# Nanobody designs against the toxin RelE

Target, addiction module toxin RelE from the Microgenomates group: MYEIILSPLAVKRYKRIGTKEQPKADRKIESLSNNPFIGKALSGEYKGRFSLRAWPLRIIYTIDREAQTVTIITINYRGSVYKN

Starting nanobody, numbered sequentially along the chain: QVQLVESGGGSVQAGGSLRLSCAASGQTDGIAYMGWFRQAPGKEREGVAALSTFKDKTYYADSVKGRFTVSLDNAKNTVYLQMNSLKPEDTALYYCAATRGFLPNPLSAEQYKYWGQGTQVTVSA

All structures and outcomes here were computed, and none was measured by experiment.

## 1. G30D

Once G30D was made, the binder was predicted to grip the target far more loosely than the starting design. Gly30 in CDR1 had lightly brushed the target's Leu6, Pro8 and Val11, and with aspartate there the binder could not be placed reliably. That nonpolar patch probably had little room for a charged side chain.

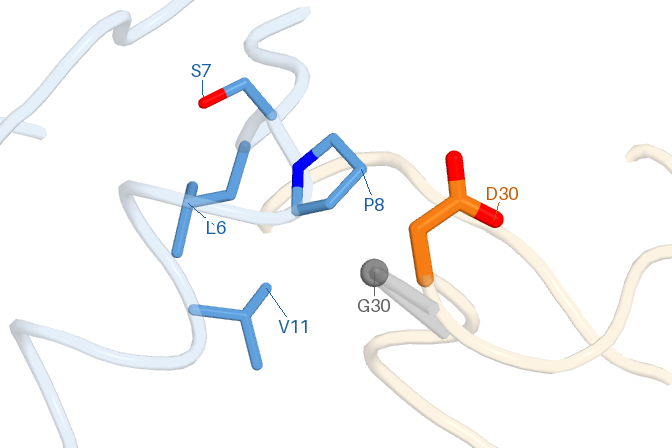
G30D near the target's Leu6, Pro8 and Val11, with the old side chain gray, the new one orange and target residues blue. Dashes in these pictures mark polar contacts in a single prediction; the text counts only contacts that most of the models share.

## 2. F54G

The F54G variant's affinity was estimated to be far lower than that of the starting design. Phe54 in CDR2 had rested against the target's Leu6, Val11 and Tyr14. Glycine left no dependable pose, suggesting that the ring was a hydrophobic anchor.

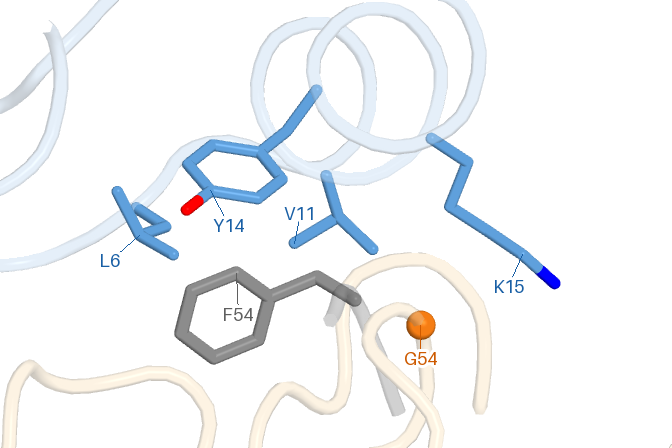
F54G, laid onto the earlier pose, with the target's Leu6, Val11, Tyr14 and Lys15.

## 3. G101L

The binder bearing G101L outperformed the starting design by a large margin in the predictions, and the edit was kept. Gly101 in CDR3 had only grazed the target's Ile4 and Ile5, whereas leucine lay against Glu3 on the same strand. It may have filled empty space or steadied a flexible loop.

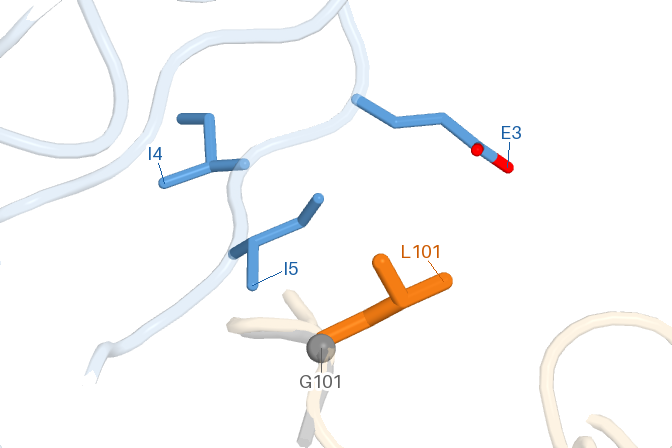
G101L beside the target's Glu3, Ile4 and Ile5.

## 4. F54L

F54L was flagged as probably binding far more loosely than the best design so far. Leucine still met the target's Leu6, Val11 and Tyr14, but the binder's Arg100 lost its backbone hydrogen bond with Leu6. Hydrophobicity alone seemed insufficient, and the larger, flat ring may have kept the binder seated.

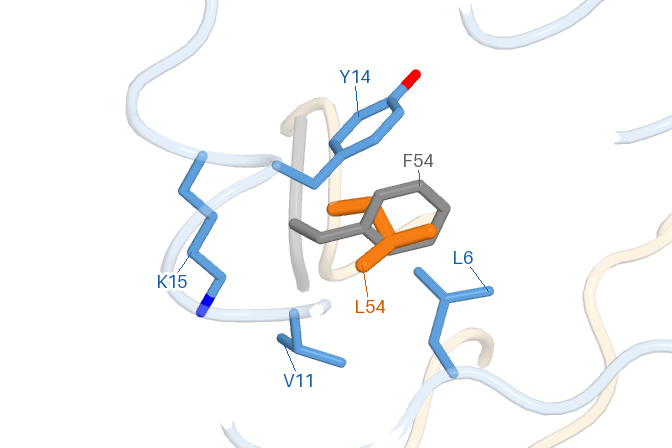
F54L among the target's Leu6, Val11, Tyr14 and Lys15.

## 5. L101Y

L101Y was expected to leave the binder less able to bind the target. Tyrosine kept the contact with the target's Glu3, added a hydrogen bond to it and reached Ile5. These gains did not explain the decline, though the ring may have been too bulky.

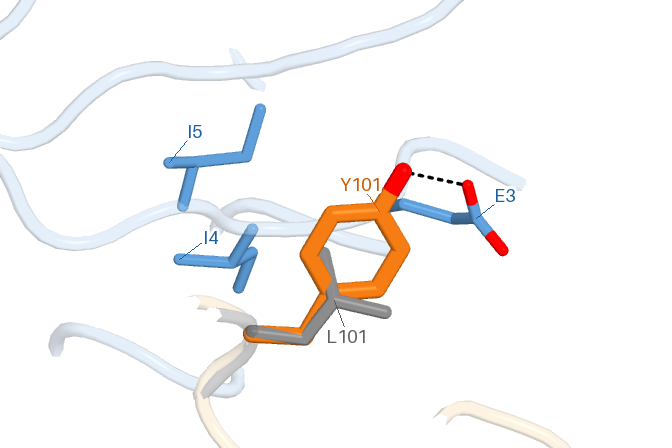
L101Y next to the target's Glu3, Ile4 and Ile5.

## 6. L101S

With L101S, the modelled grip was about as tight as that of the best design so far, and leucine stayed. Serine also sat against the target's Glu3 and hydrogen bonded to it. The position therefore appeared to want a small or medium side chain, not necessarily a hydrophobic one.

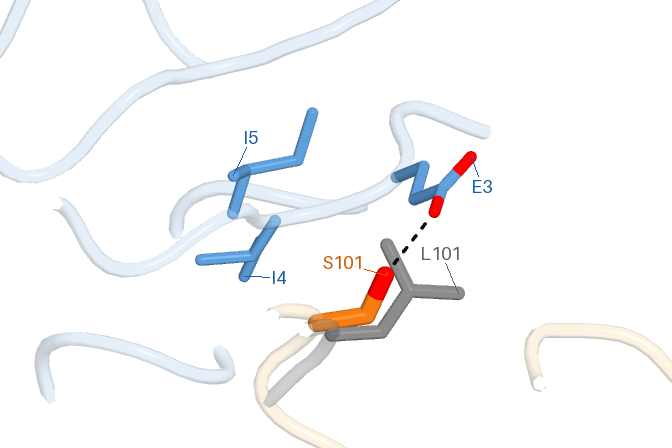
L101S alongside the target's Glu3, Ile4 and Ile5.

## 7. D29Y

The D29Y variant's estimated affinity was far below that of the best design so far. Aspartate and tyrosine at this CDR1 position both leaned on the target's Pro8, so the contacts left the drop unexplained. Losing the negative charge may have mattered.

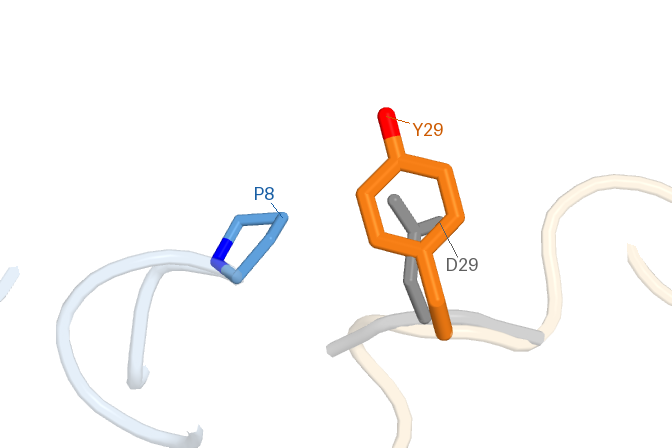
D29Y beside the target's Pro8.

## 8. F102Q

The binder bearing F102Q was predicted to fall far short of the best design so far. Phe102 in CDR3 had made a backbone hydrogen bond with the target's Ile4 and nestled between strand and helix, against Ile4, Leu6, Asp26, Ile29 and Glu30. With glutamine, no trustworthy pose emerged. A polar amide was presumably a poor filler for this partly hydrophobic pocket.

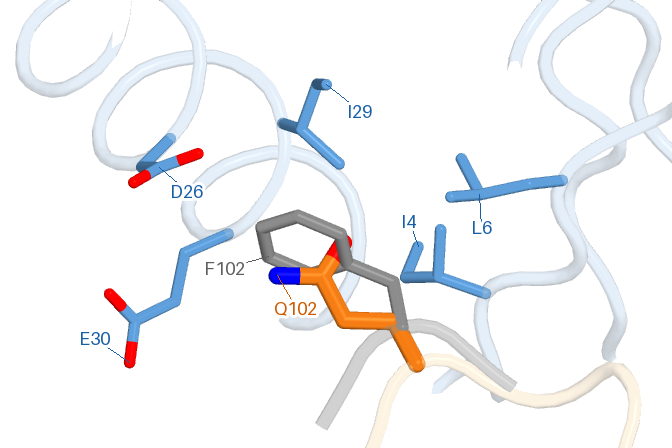
F102Q among the target's Ile4, Leu6, Asp26, Ile29 and Glu30.

## 9. P104K/S108L

P104K/S108L came out as probably tighter than the best design so far, and both CDR3 edits were carried forward. Neither original residue had touched the target consistently. Lys104 made glancing contact with the target's Glu30, while Leu108 formed no lasting contact. Charge attraction or a change in loop shape could have helped, but neither edit was tested alone.

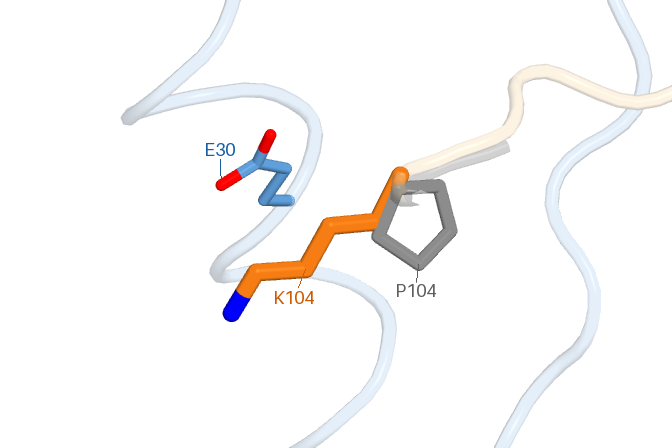
P104K near the target's Glu30.

## 10. D29Y

Tried on the updated binder, D29Y was again predicted to weaken binding, this time plainly rather than drastically. Tyrosine once more kept aspartate's contact with the target's Pro8. The repeat suggested that touching Pro8 was not all this position contributed.

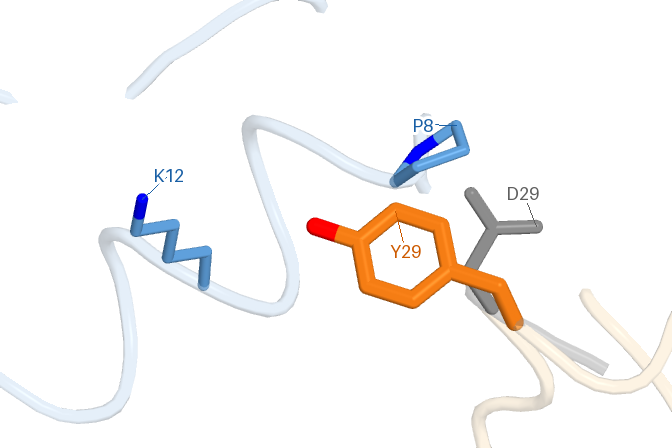
D29Y with the target's Pro8 and Lys12.

## 11. D29L

Once D29L was made, the binder was expected to hold the target more loosely than the best design so far. Leucine only skimmed the target's Pro8, where aspartate had sat firmly. Like tyrosine, it removed a negative charge that may have suited this lysine- and arginine-rich stretch of the target.

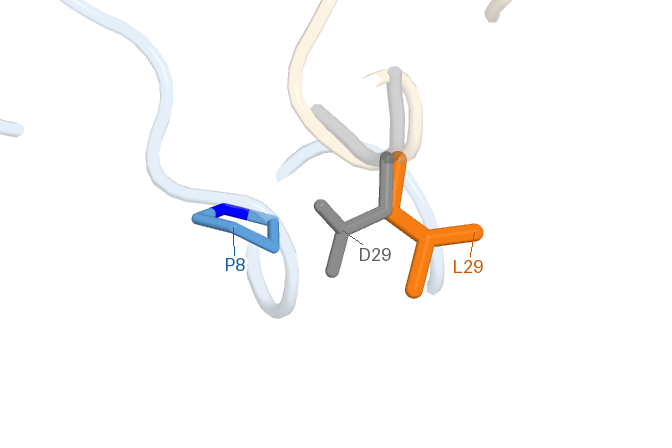
D29L near the target's Pro8.

## 12. Q111K

The Q111K variant's affinity was estimated to be higher than that of the best design so far, and the edit was kept. Gln111 in CDR3 had made no persistent target contact. Lysine formed a salt bridge with the target's Glu3, while the binder's Lys113 lost its own bridge to that residue. Position 111 may have offered the charge pair better geometry.

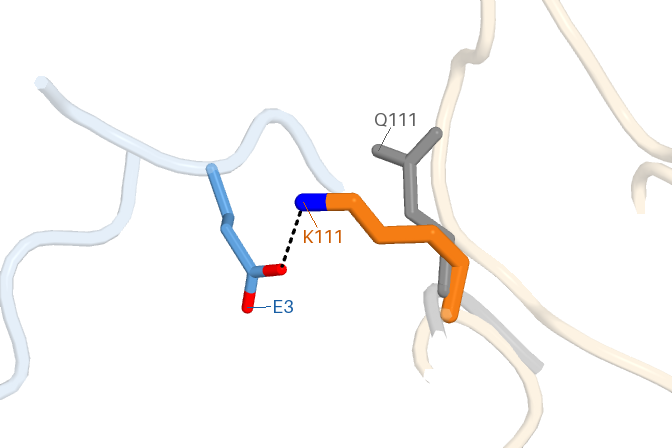
Q111K beside the target's Glu3.

## 13. T53I

The binder bearing T53I performed like the best design so far in the predictions, and threonine was retained. Both residues at this CDR2 position only brushed the target's Val11 and Lys15, so the extra hydrophobic bulk apparently found little to cover. The binder's Leu101 lost a contact it had by then made with the target's Ile5, at no evident net cost.

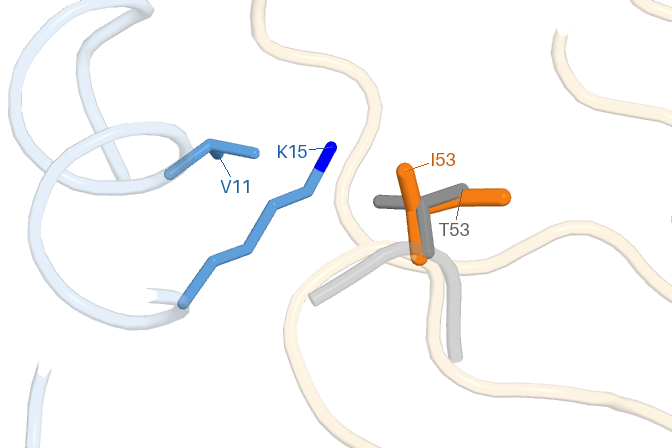
T53I near the target's Val11 and Lys15.

## 14. K55R

K55R was flagged as probably indistinguishable in affinity from the best design so far, and lysine stayed. Lys55 in CDR2 lay along the target's Tyr14 and formed a salt bridge with Asp26. Arginine did both and added a hydrogen bond to Tyr14. Either long, positive side chain seemed adequate.

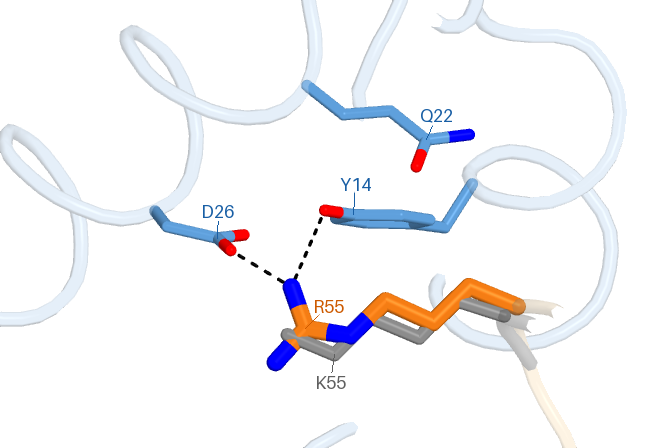
K55R with the target's Tyr14, Gln22 and Asp26.

## 15. F54K

F54K was predicted to leave the binder far less able to bind the target. Phe54 had been pressed against the target's Leu6 and Tyr14, and lysine gave no reliable placement. Together with glycine and leucine, this pointed to a need for a broad nonpolar ring.

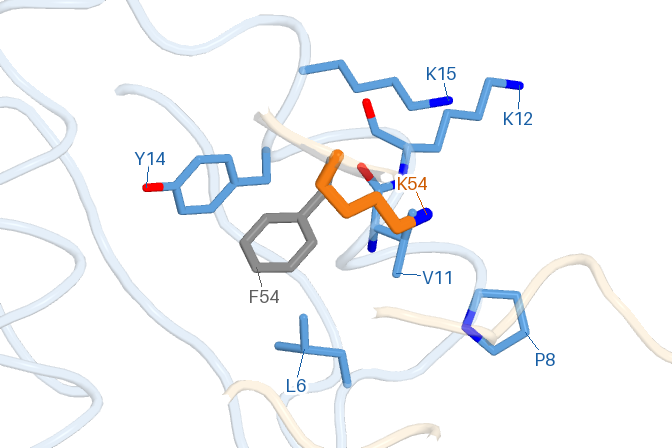
F54K, laid onto the earlier pose, with the target's Leu6, Val11, Tyr14 and Lys15.

## 16. D29E

With D29E, the computed grip was about as tight as that of the best design so far, and aspartate was retained. Glutamate preserved both the contact with the target's Pro8 and the charge. Since tyrosine and leucine had fared worse, acidity seemed to be what counted, although no salt bridge appeared here.

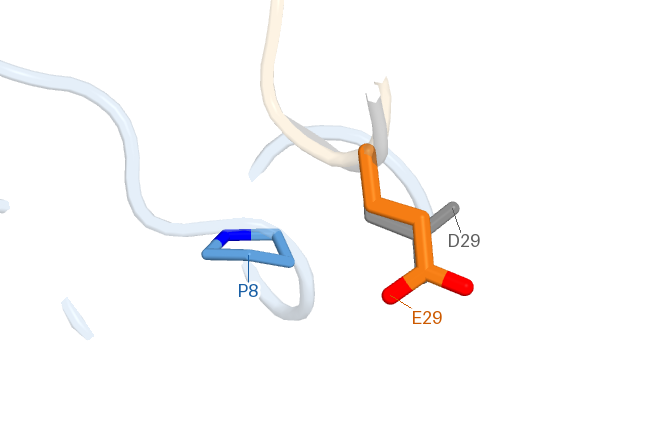
D29E beside the target's Pro8.

## 17. D29E/F102L

The D29E/F102L variant's affinity was estimated to be far lower than that of the best design so far. Glu29 still met the target's Pro8. Leu102 kept the backbone hydrogen bond with the target's Ile4 and touched Ile4 and Ile29, but lost Leu6, Asp26 and Glu30. A new salt bridge between the binder's Lys104 and the target's Glu30 did not compensate. Because D29E alone had been neutral, the likely cause was leucine underfilling the pocket.

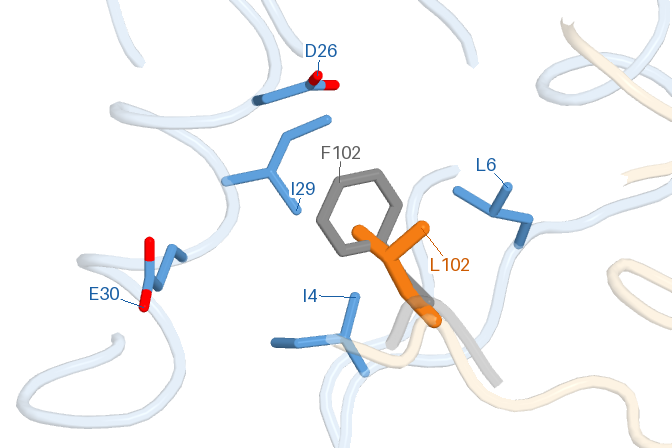
F102L among the target's Ile4, Leu6, Asp26, Ile29 and Glu30.

## The best design and what the target wants

The best design overall was design 12, carrying G101L/P104K/S108L/Q111K. It had a confidently modelled interface and was predicted to bind far better than the starting nanobody.

Its sequence: QVQLVESGGGSVQAGGSLRLSCAASGQTDGIAYMGWFRQAPGKEREGVAALSTFKDKTYYADSVKGRFTVSLDNAKNTVYLQMNSLKPEDTALYYCAATRLFLKNPLLAEKYKYWGQGTQVTVSA

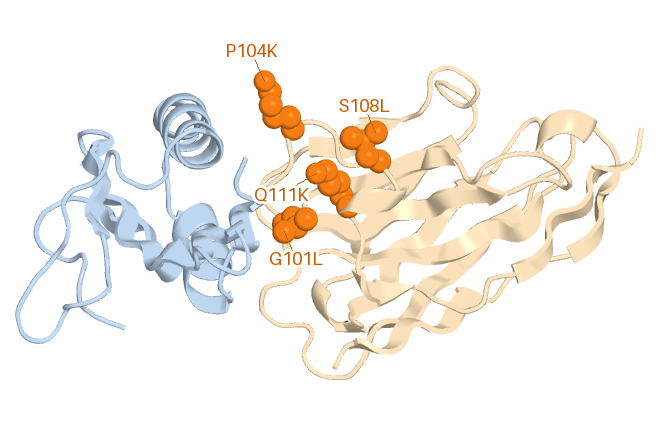
The final complex, with the target pale blue, the binder pale orange and side chains that differ from the start as orange spheres.

The predictions favored two phenylalanine anchors on the binder: Phe54 against the target's Leu6 and Tyr14, and Phe102 between its strand and helix. CDR3 also held that strand through backbone hydrogen bonds, from Arg100 to the target's Leu6 and from Phe102 to its Ile4. Between them, binder position 101 did best with leucine or serine.

Around this core, the predictions favored positive side chains facing the target's acids: lysine or arginine at 55 for Asp26, and lysine at 111 for Glu3. Lys104 rested against the target's Glu30, though its benefit was never separated from that of Leu108. Binder position 29 preferred aspartate or glutamate, and position 53 accepted threonine or isoleucine.

The predictions argued against aspartate in place of the binder's Gly30, tyrosine or leucine at 29, and glycine or tyrosine at 101. Above all, they disfavored smaller or polar replacements for either phenylalanine, where even leucine fell far short.